Interviewer: The target is the S1 motif domain of Escherichia coli Ribonuclease R: GNVFKGVISSVTGFGFFVRLDDLFIDGLVHVSSLDNDYYRFDQVGQRLMGESSGQTYRLGDRVEVRVEAVNMDERKIDFSLI

The starting nanobody, numbered sequentially like the target, is: DVQLVESGGGLVQAGGSLRLSCAASGFTFSKSTMYWGRQAPGKGREWVSFINSSGSSMAYASSVKGRFTISRDNAKNTLYLQMNNLKPEDTALYYCAKLDEKGYEPDISWGQGTQVTVSS

Modelled complex:
Amino acid sequence: GNVFKGVISSVTGFGFFVRLDDLFIDGLVHVSSLDNDYYRFDQVGQRLMGESSGQTYRLGDRVEVRVEAVNMDERKIDFSLI
Amino acid sequence: DVQLVESGGGLVQAGGSLRLSCAASGFTFSKSTMYWGRQAPGKGREWVSFINSSGSSMAYASSVKGRFTISRDNAKNTLYLQMNNLKPEDTALYYCAKLDEKGYEPDISWGQGTQVTVSS
């Protein structure tokens, strides 16, 4: 389906960006789509950390994402994490 | 100069099928991510599908998933969209696009479009 492999290219307080392996585009995994935990942004470590699970998403991590929406006029791509 | 020329549109009854083509020139097609989009009257542009340069990975808007199939023939510099089980809400101007891979905000080149009209 709409599933791609990529690497976390930046991390912010509102989510993280993923650059896809096969495509030269970045898209956003918004923190609100990470509904399995409450995530805090660690600016020094450049990562999001789950308070309950200890799950982390940091710069350079490899992930799989689903393309949820593409706004061609605004050049924005929304991902969800697999 | 980038040229994208769509063809294959027309009038079709609901439940029918059409195959769109996009002839590409003026750039290295085999190294470009390609897109289909559509615009219904009075609405903004809607993404339909994209396909990576090799044709090995593709994505679809939820409204068309399972009914439309994007493909490409890099030897012929041609992008395709197979549209099955067409519905009146698929009525739109369909256009192909490529993203220029320069910079953080890539530039988009669009074709002129081919009209698809689905009658109930």
């Amino acid at each position: 389906g709409n599933v791609f492999k990529g690497v976390i290219s930046s991390v912010t307080g509102f989510g993280f960006f993923v650059r896809l392996d096969d495509l030269f585009i970045d898209g956003l995994v918004h923190v609100s789509s990470l509904d399995n935990d409450y995530y805090r942004f660690d600016q020094v470590g450049q990562r999001l950390m789950g308070e309950s699970s200890g799950q982390t998403y940091r710069l350079g991590d490899r992930v799989e994402v689903r393309v949820e929406a593409v706004n061609m006029d605004e050049r924005k791509i929304d991902f969800s994490l697999i | 100069d980038v040229q994208l020329v769509e063809s294959g549109g027309g009038l079709v009854q609901a439940g029918g099928s059409l195959r769109l083509s996009c002839a590409a020139s003026g750039f290295t097609f085999s190294k470009s991510t390609m897109y289909w989009g559509r615009q219904a009257p009075g609405k903004g542009r809607e993404w339909v599908s994209f396909i990576n340069s090799s044709g090995s990975s593709m994505a679809y808007a939820s409204s068309v998933k399972g009914r439309f199939t994007i493909s490409r023939d890099n030897a012929k510099n041609t992008l395709y969209l197979q549209m099955n089980n067409l519905k009146p809400e698929d009525t739109a101007l369909y256009y192909c696009a490529k993203l220029d891979e320069k910079g953080y905000e890539p530039d988009i080149s669009w074709g002129q479009g081919t009209q698809v009209t689905v009658s109930s």

Designer: All structures and binding outcomes here are computed predictions, not laboratory measurements.

Interviewer: The first design makes S57A in CDR2 and L99V in CDR3, where the original residues touch target F4 and I25, respectively. What happens?

Designer: Predicted binding is about the same, so the starting design remains the incumbent, the best so far. Binder A57 still meets target F4, while the shorter V99 has no steady partner. This suggests the leucine's contact is dispensable here.

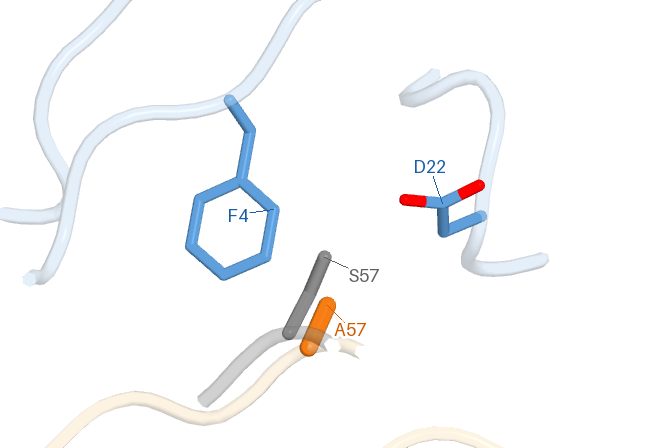
S57A is shown with target F4 and D22, with the old side chain gray, the new one orange and target residues blue. Each close-up shows one of several predicted models, with close polar atoms joined by dashes; some don't hold up in repeat predictions, and the text doesn't count them.

Interviewer: What about T33N with E101G? Binder T33, in CDR1, grazes target L23, and E101, in CDR3, rests on target F24.

Designer: That is a poorer predicted binder, and the edits are dropped. It has no reliably modelled placement on the target, so contacts cannot explain the loss.

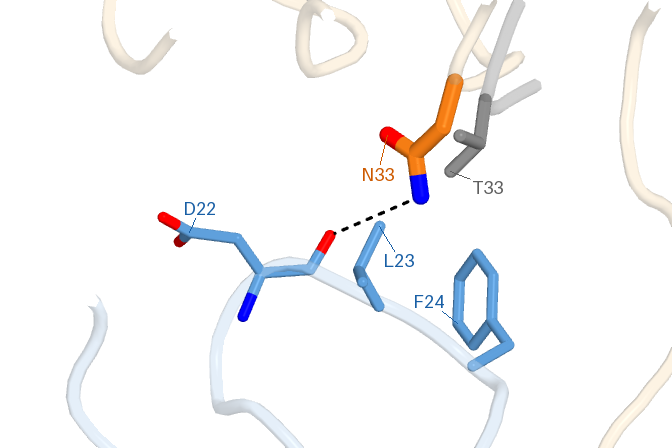
T33N is shown with target D22, L23 and F24.

Interviewer: In CDR2, M58 skims target G1, N2 and F4, while A59 sits against target N2, F4 and V67. How do M58S and A59S fare?

Designer: They also make a poorer predicted binder, and the incumbent stays. Losing nonpolar surface may matter, but the modelled arrangement is too uncertain to tell.

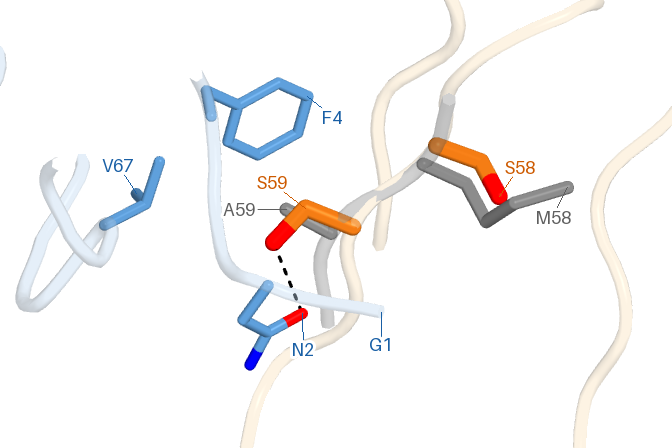
A59S and M58S appear with target G1, N2, F4 and V67.

Interviewer: Next is T33I with P106Y in CDR3. The threonine only brushes target L23, and the proline target R75.

Designer: This is a better predicted binder and becomes the incumbent. Binder I33 packs against target I25. Binder Y106 hydrogen-bonds to the backbone of target D26, pairs backbone to backbone with R75 and touches I77. Isoleucine adds nonpolar surface, and replacing proline frees a backbone NH, so either edit could be responsible.

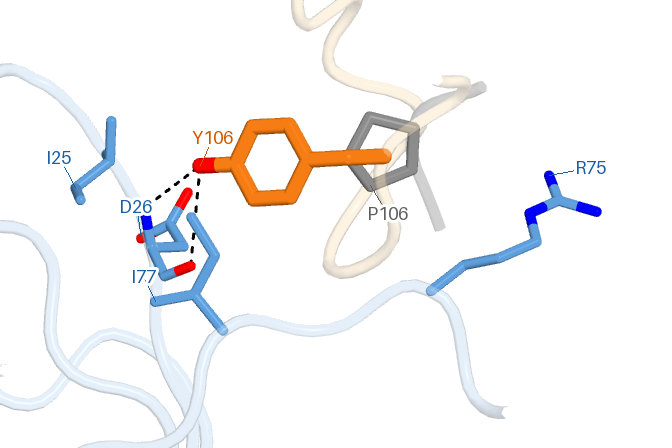
P106Y is shown with target I25, D26, R75 and I77, with the old binder laid onto the new pose.

Interviewer: And N52T with Y106R? Binder N52, in CDR2, leans on target L23, and Y106 has the contacts you just described.

Designer: It is a comparable predicted binder, so neither edit is kept. The pose shifts, with T52 still on target L23. Binder R106 retains a backbone hydrogen bond to target R75 but loses I77. Apparently position 106 need not be aromatic.

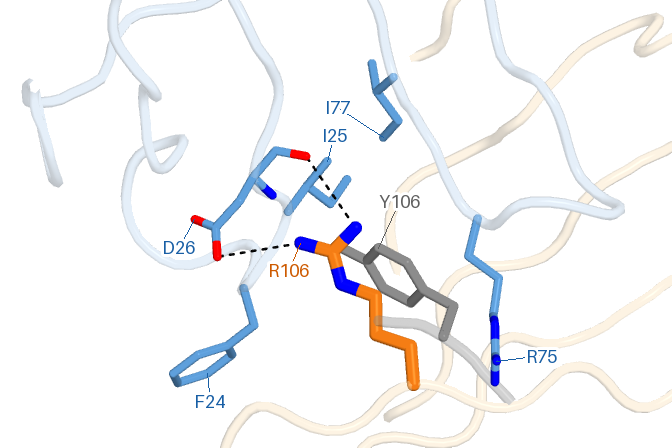
Y106R appears with target D26, R75 and I77, with the old binder laid onto the new pose.

Interviewer: What about Y35L with E101G? Binder Y35, in CDR1, touches target V70, while E101 now forms a salt bridge with target R19, close to the negative D26.

Designer: The pair gives a better predicted binder, and both edits carry forward. Binder L35 keeps target V70, G101 hardly reaches the target, and a shifted pose brings binder F50 onto target F4 and L20. The smaller leucine may let the surfaces settle differently, though its effect isn't isolated.

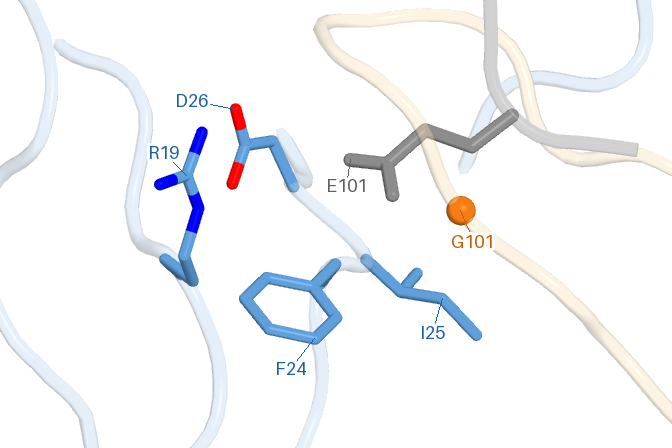
E101G is shown with target R19, F24, I25 and D26.

Interviewer: Then come G101W and Y104W in CDR3. The glycine skims target F24 and I25. The tyrosine hydrogen-bonds to target S10 and lies against S10, F17 and D26.

Designer: Predicted binding hardly moves, and the incumbent stands. Binder W101 reaches target I25 and D26, and W104 keeps target S10 and F17. Binder F50 leaves target F4 and L20, so gains and losses may cancel.

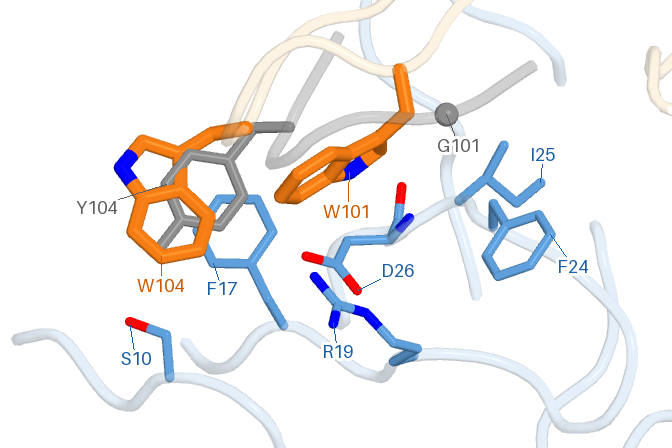
Y104W and G101W appear with target S10, F17, I25 and D26.

Interviewer: How about S57R with G101E? Binder S57 hydrogen-bonds to the backbone of target V3 and touches F4, while G101 has only its glancing contacts.

Designer: We get a better predicted binder and a new incumbent. Binder R57 keeps the serine's contacts and adds packing and a salt bridge with target D22. The restored E101 regains its bridge to target R19. Arginine's reach and positive charge plausibly suit that aspartate, but either edit may contribute.

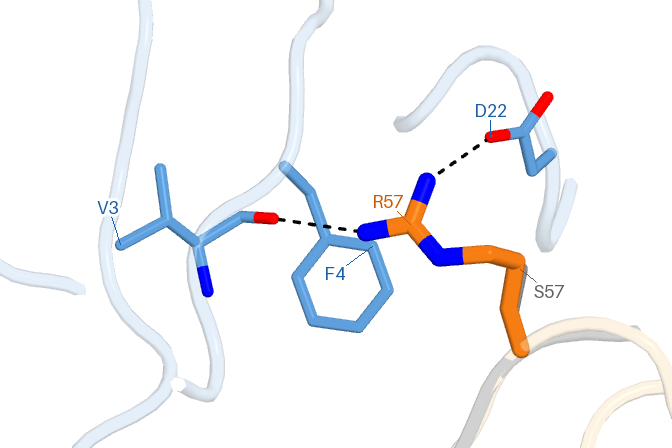
S57R is shown with target V3, F4 and D22, with the old binder laid onto the new pose.

Interviewer: What do R57S and Y106P do? Binder R57 touches target V3, F4 and D22. Binder Y106 now lies against target V70, R75, K76 and I77, hydrogen-bonding to the backbones of N71 and R75.

Designer: They make a far poorer predicted binder and are discarded. Binder S57 keeps only target F4. Binder P106 touches target I25 and R75 but has no NH to donate. Losing polar links at both sites probably accounts for the drop.

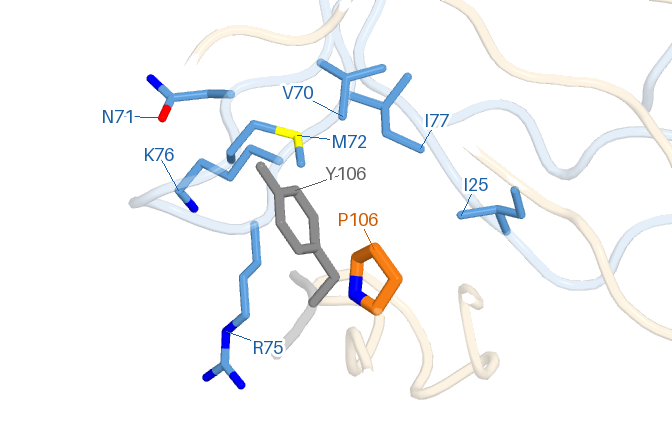
Y106P appears with target I25, V70, N71, R75, K76 and I77.

Interviewer: And I51L alone? This CDR2 isoleucine just grazes target L23.

Designer: It is neither a better nor a poorer predicted binder, so I51 stays. The leucine makes no consistent target contact, which suggests a position with little role at the interface.

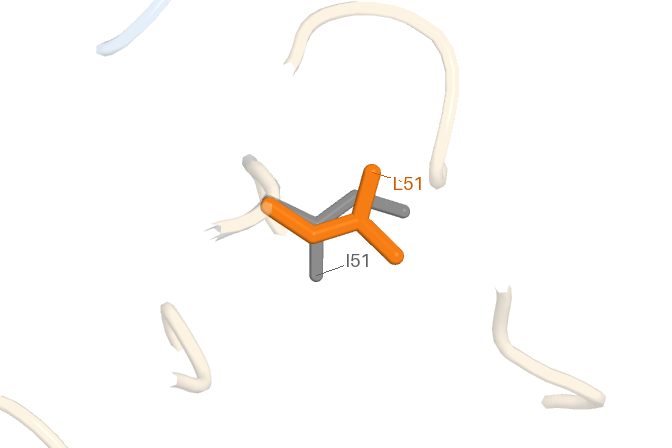
I51L is shown with no target residue near enough to draw.

Interviewer: Next is E101G with Y104E. Binder E101 bridges to target R19 near D26. Binder Y104 hydrogen-bonds to the backbone of target S9 and covers S10, F17 and D26.

Designer: This is a much poorer predicted binder, leaving the incumbent in place. Binder G101 loses the bridge, and E104 retains only target F17. Since E101G appeared in an improved design earlier, suspicion falls on exchanging an aromatic ring for a negative charge near target D26.

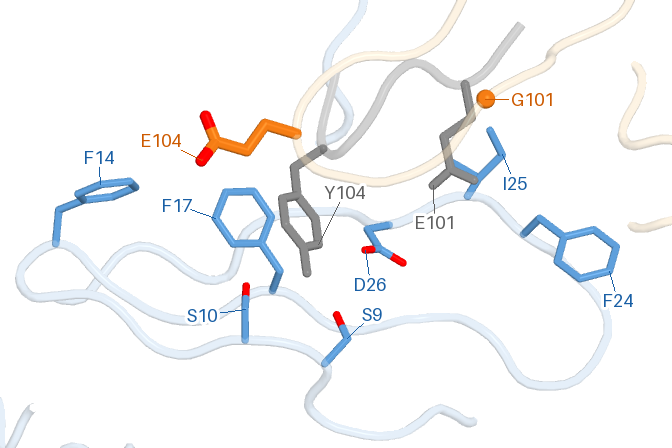
Y104E and E101G appear with target S9, S10, F17, F24 and D26.

Interviewer: What about G103N with Y106E? Binder G103, in CDR3, brushes target D26, and Y106 still contacts target V70, N71 and R75 through I77.

Designer: Again the result is a far poorer predicted binder, and neither edit stays. Binder N103 skims target F24, E106 keeps only a backbone hydrogen bond to target R75, and R57 loses its bridge to target D22. Arginine was tolerated at 106 with similarly sparse contacts, so the negative charge or the loss of glycine's flexibility may be responsible.

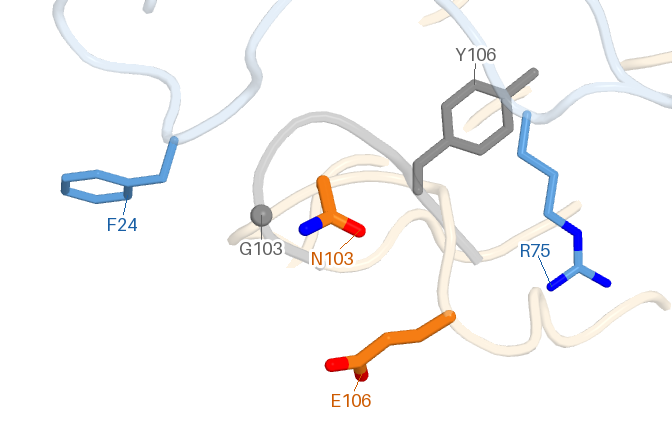
Y106E and G103N are shown with target F24 and R75, with the old binder laid onto the new pose.

Interviewer: And Y106V alone, starting from those same tyrosine contacts?

Designer: Valine yields a better predicted binder, which becomes the incumbent. It keeps the backbone pairing with target R75 and packs against R75 and I77. Elsewhere, binder W47 gains target V67, while binder D107 loses its salt bridge to target R75. A compact, beta-branched residue favors an extended backbone, which may suit pairing with this target strand.

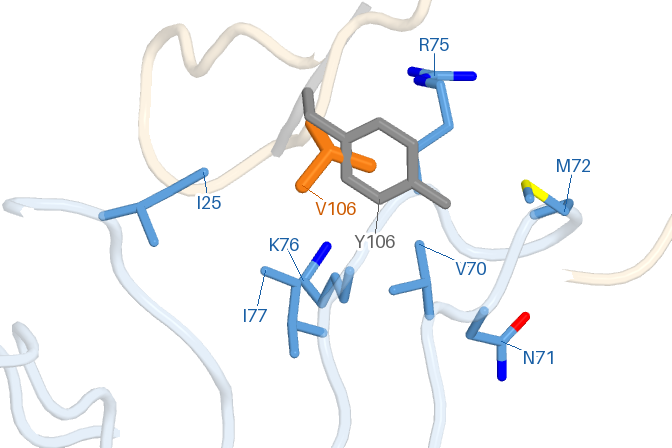
Y106V appears with target V70, N71, R75, K76 and I77.

Interviewer: Binder A59 now sits against target F4 and V67. What does A59Y do?

Designer: It produces a far poorer predicted binder, so alanine stays. The tyrosine touches more of the target, adding L20 and L23. However, binder L35 loses target V70, and R57 loses its hydrogen bond to target V3. The large ring seems to displace other parts of the interface.

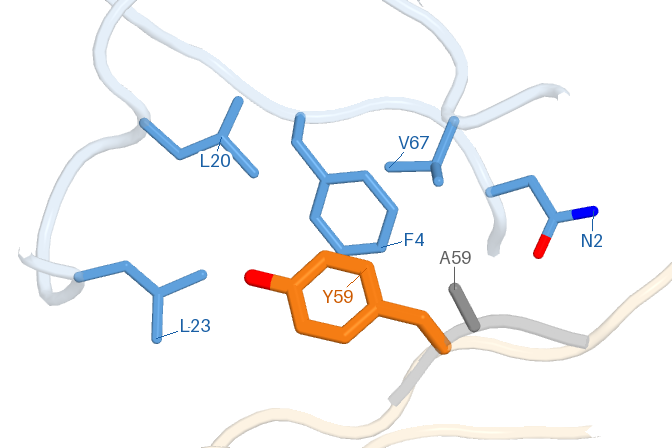
A59Y is shown with target F4, L20, L23 and V67.

Interviewer: How about L35I with N52V? Binder L35 touches target V70, while N52 hydrogen-bonds to the backbone of target D22 and rests on L23.

Designer: That design is a much poorer predicted binder and is set aside. Binder I35 keeps target V70, and V52 meets target F4 and L23 without the hydrogen bond. Binder F50 comes off target V67 and V70. The new shapes may disturb that central packing, though I can't separate the edits.

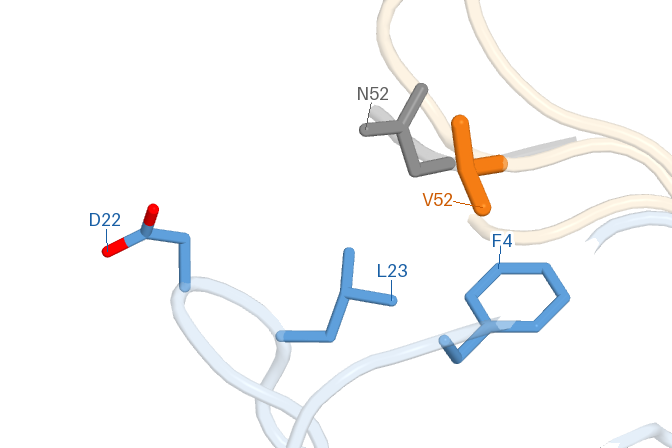
N52V appears with target F4, D22 and L23.

Interviewer: And Y104F? The tyrosine still bonds to the backbone of target S9 and covers S10, F17 and D26.

Designer: It is an equally good predicted binder, or nearly so, and the incumbent keeps tyrosine. Phenylalanine loses the hydrogen bond but preserves the packing, suggesting that the ring matters more than the hydroxyl.

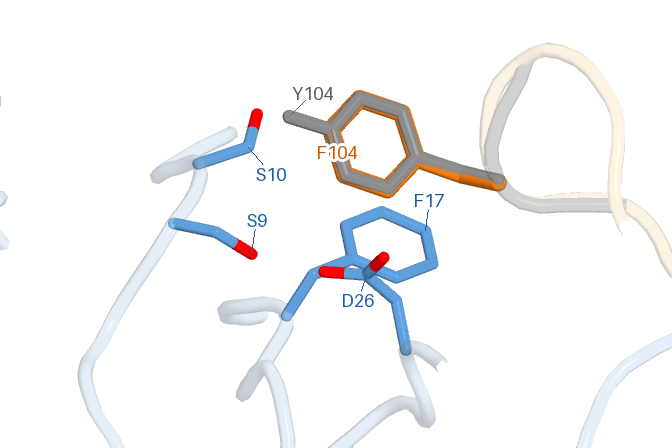
Y104F is shown with target S9, S10, F17 and D26.

Interviewer: What about I33Y with A59Q? Binder I33 lies against target L23 and I25, and A59 against target F4 and V67.

Designer: Together they give a far poorer predicted binder and are not kept. Binder Y33 spreads across target F4, L20, D22, L23 and I25, hydrogen-bonding to D22, while Q59 touches target R66 and V67. Binder N52 loses target D22 and L23, and Y60 its backbone hydrogen bond to target N2. Crowding by either larger residue is a plausible cause.

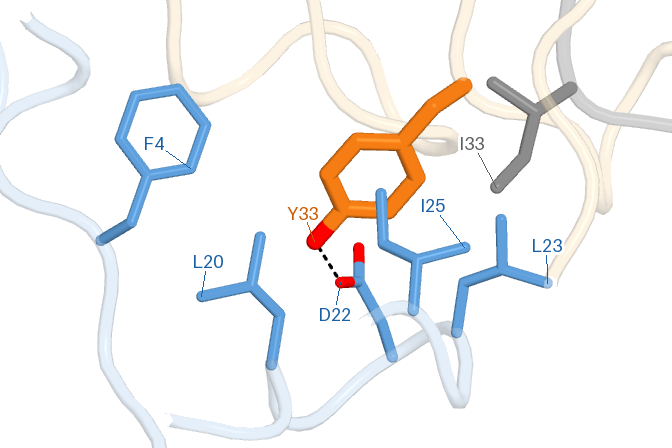
I33Y appears with target F4, L20, D22, L23 and I25.

Interviewer: Which design comes out best overall?

Designer: The incumbent left by Y106V, a far better predicted binder than the start. Its net edits are T33I, Y35L, S57R and P106V: DVQLVESGGGLVQAGGSLRLSCAASGFTFSKSIMLWGRQAPGKGREWVSFINSSGSRMAYASSVKGRFTISRDNAKNTLYLQMNNLKPEDTALYYCAKLDEKGYEVDISWGQGTQVTVSS

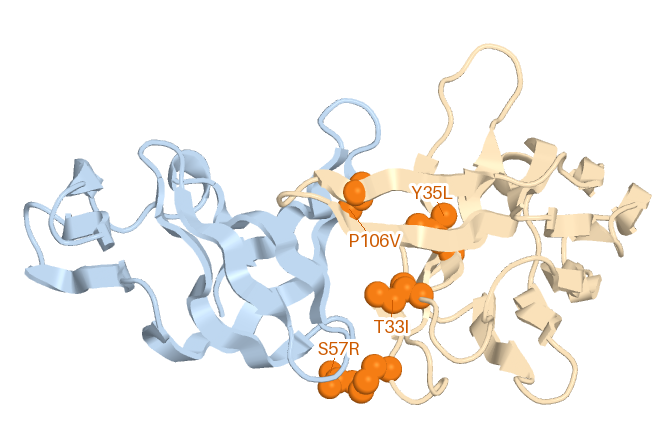
The whole final complex is shown with the target pale blue, the binder pale orange and side chains that differ from the start as orange spheres.

Interviewer: So what does this target want from a binder?

Designer: The predictions favor a closely fitted nonpolar center. Binder I33, L35, W47 and F50 cover target L23, I25, V67, A69 and V70, with medium aliphatic side chains at 33 and 35. Around that center, they favor arginine at binder position 57 to reach target D22, and an aromatic ring at 104 against target S10 and F17. The evidence at 33, 35 and 57 comes only from paired edits. The clearest preference is for valine over tyrosine at 106, pairing its backbone with target R75 and packing against I77.

They also favor keeping alanine at binder position 59. They disfavor bulk there and, in paired edits, proline at 106 or glutamate at 104 or 106. A larger side chain that adds contacts can still lower predicted binding when the rest of the interface gives way.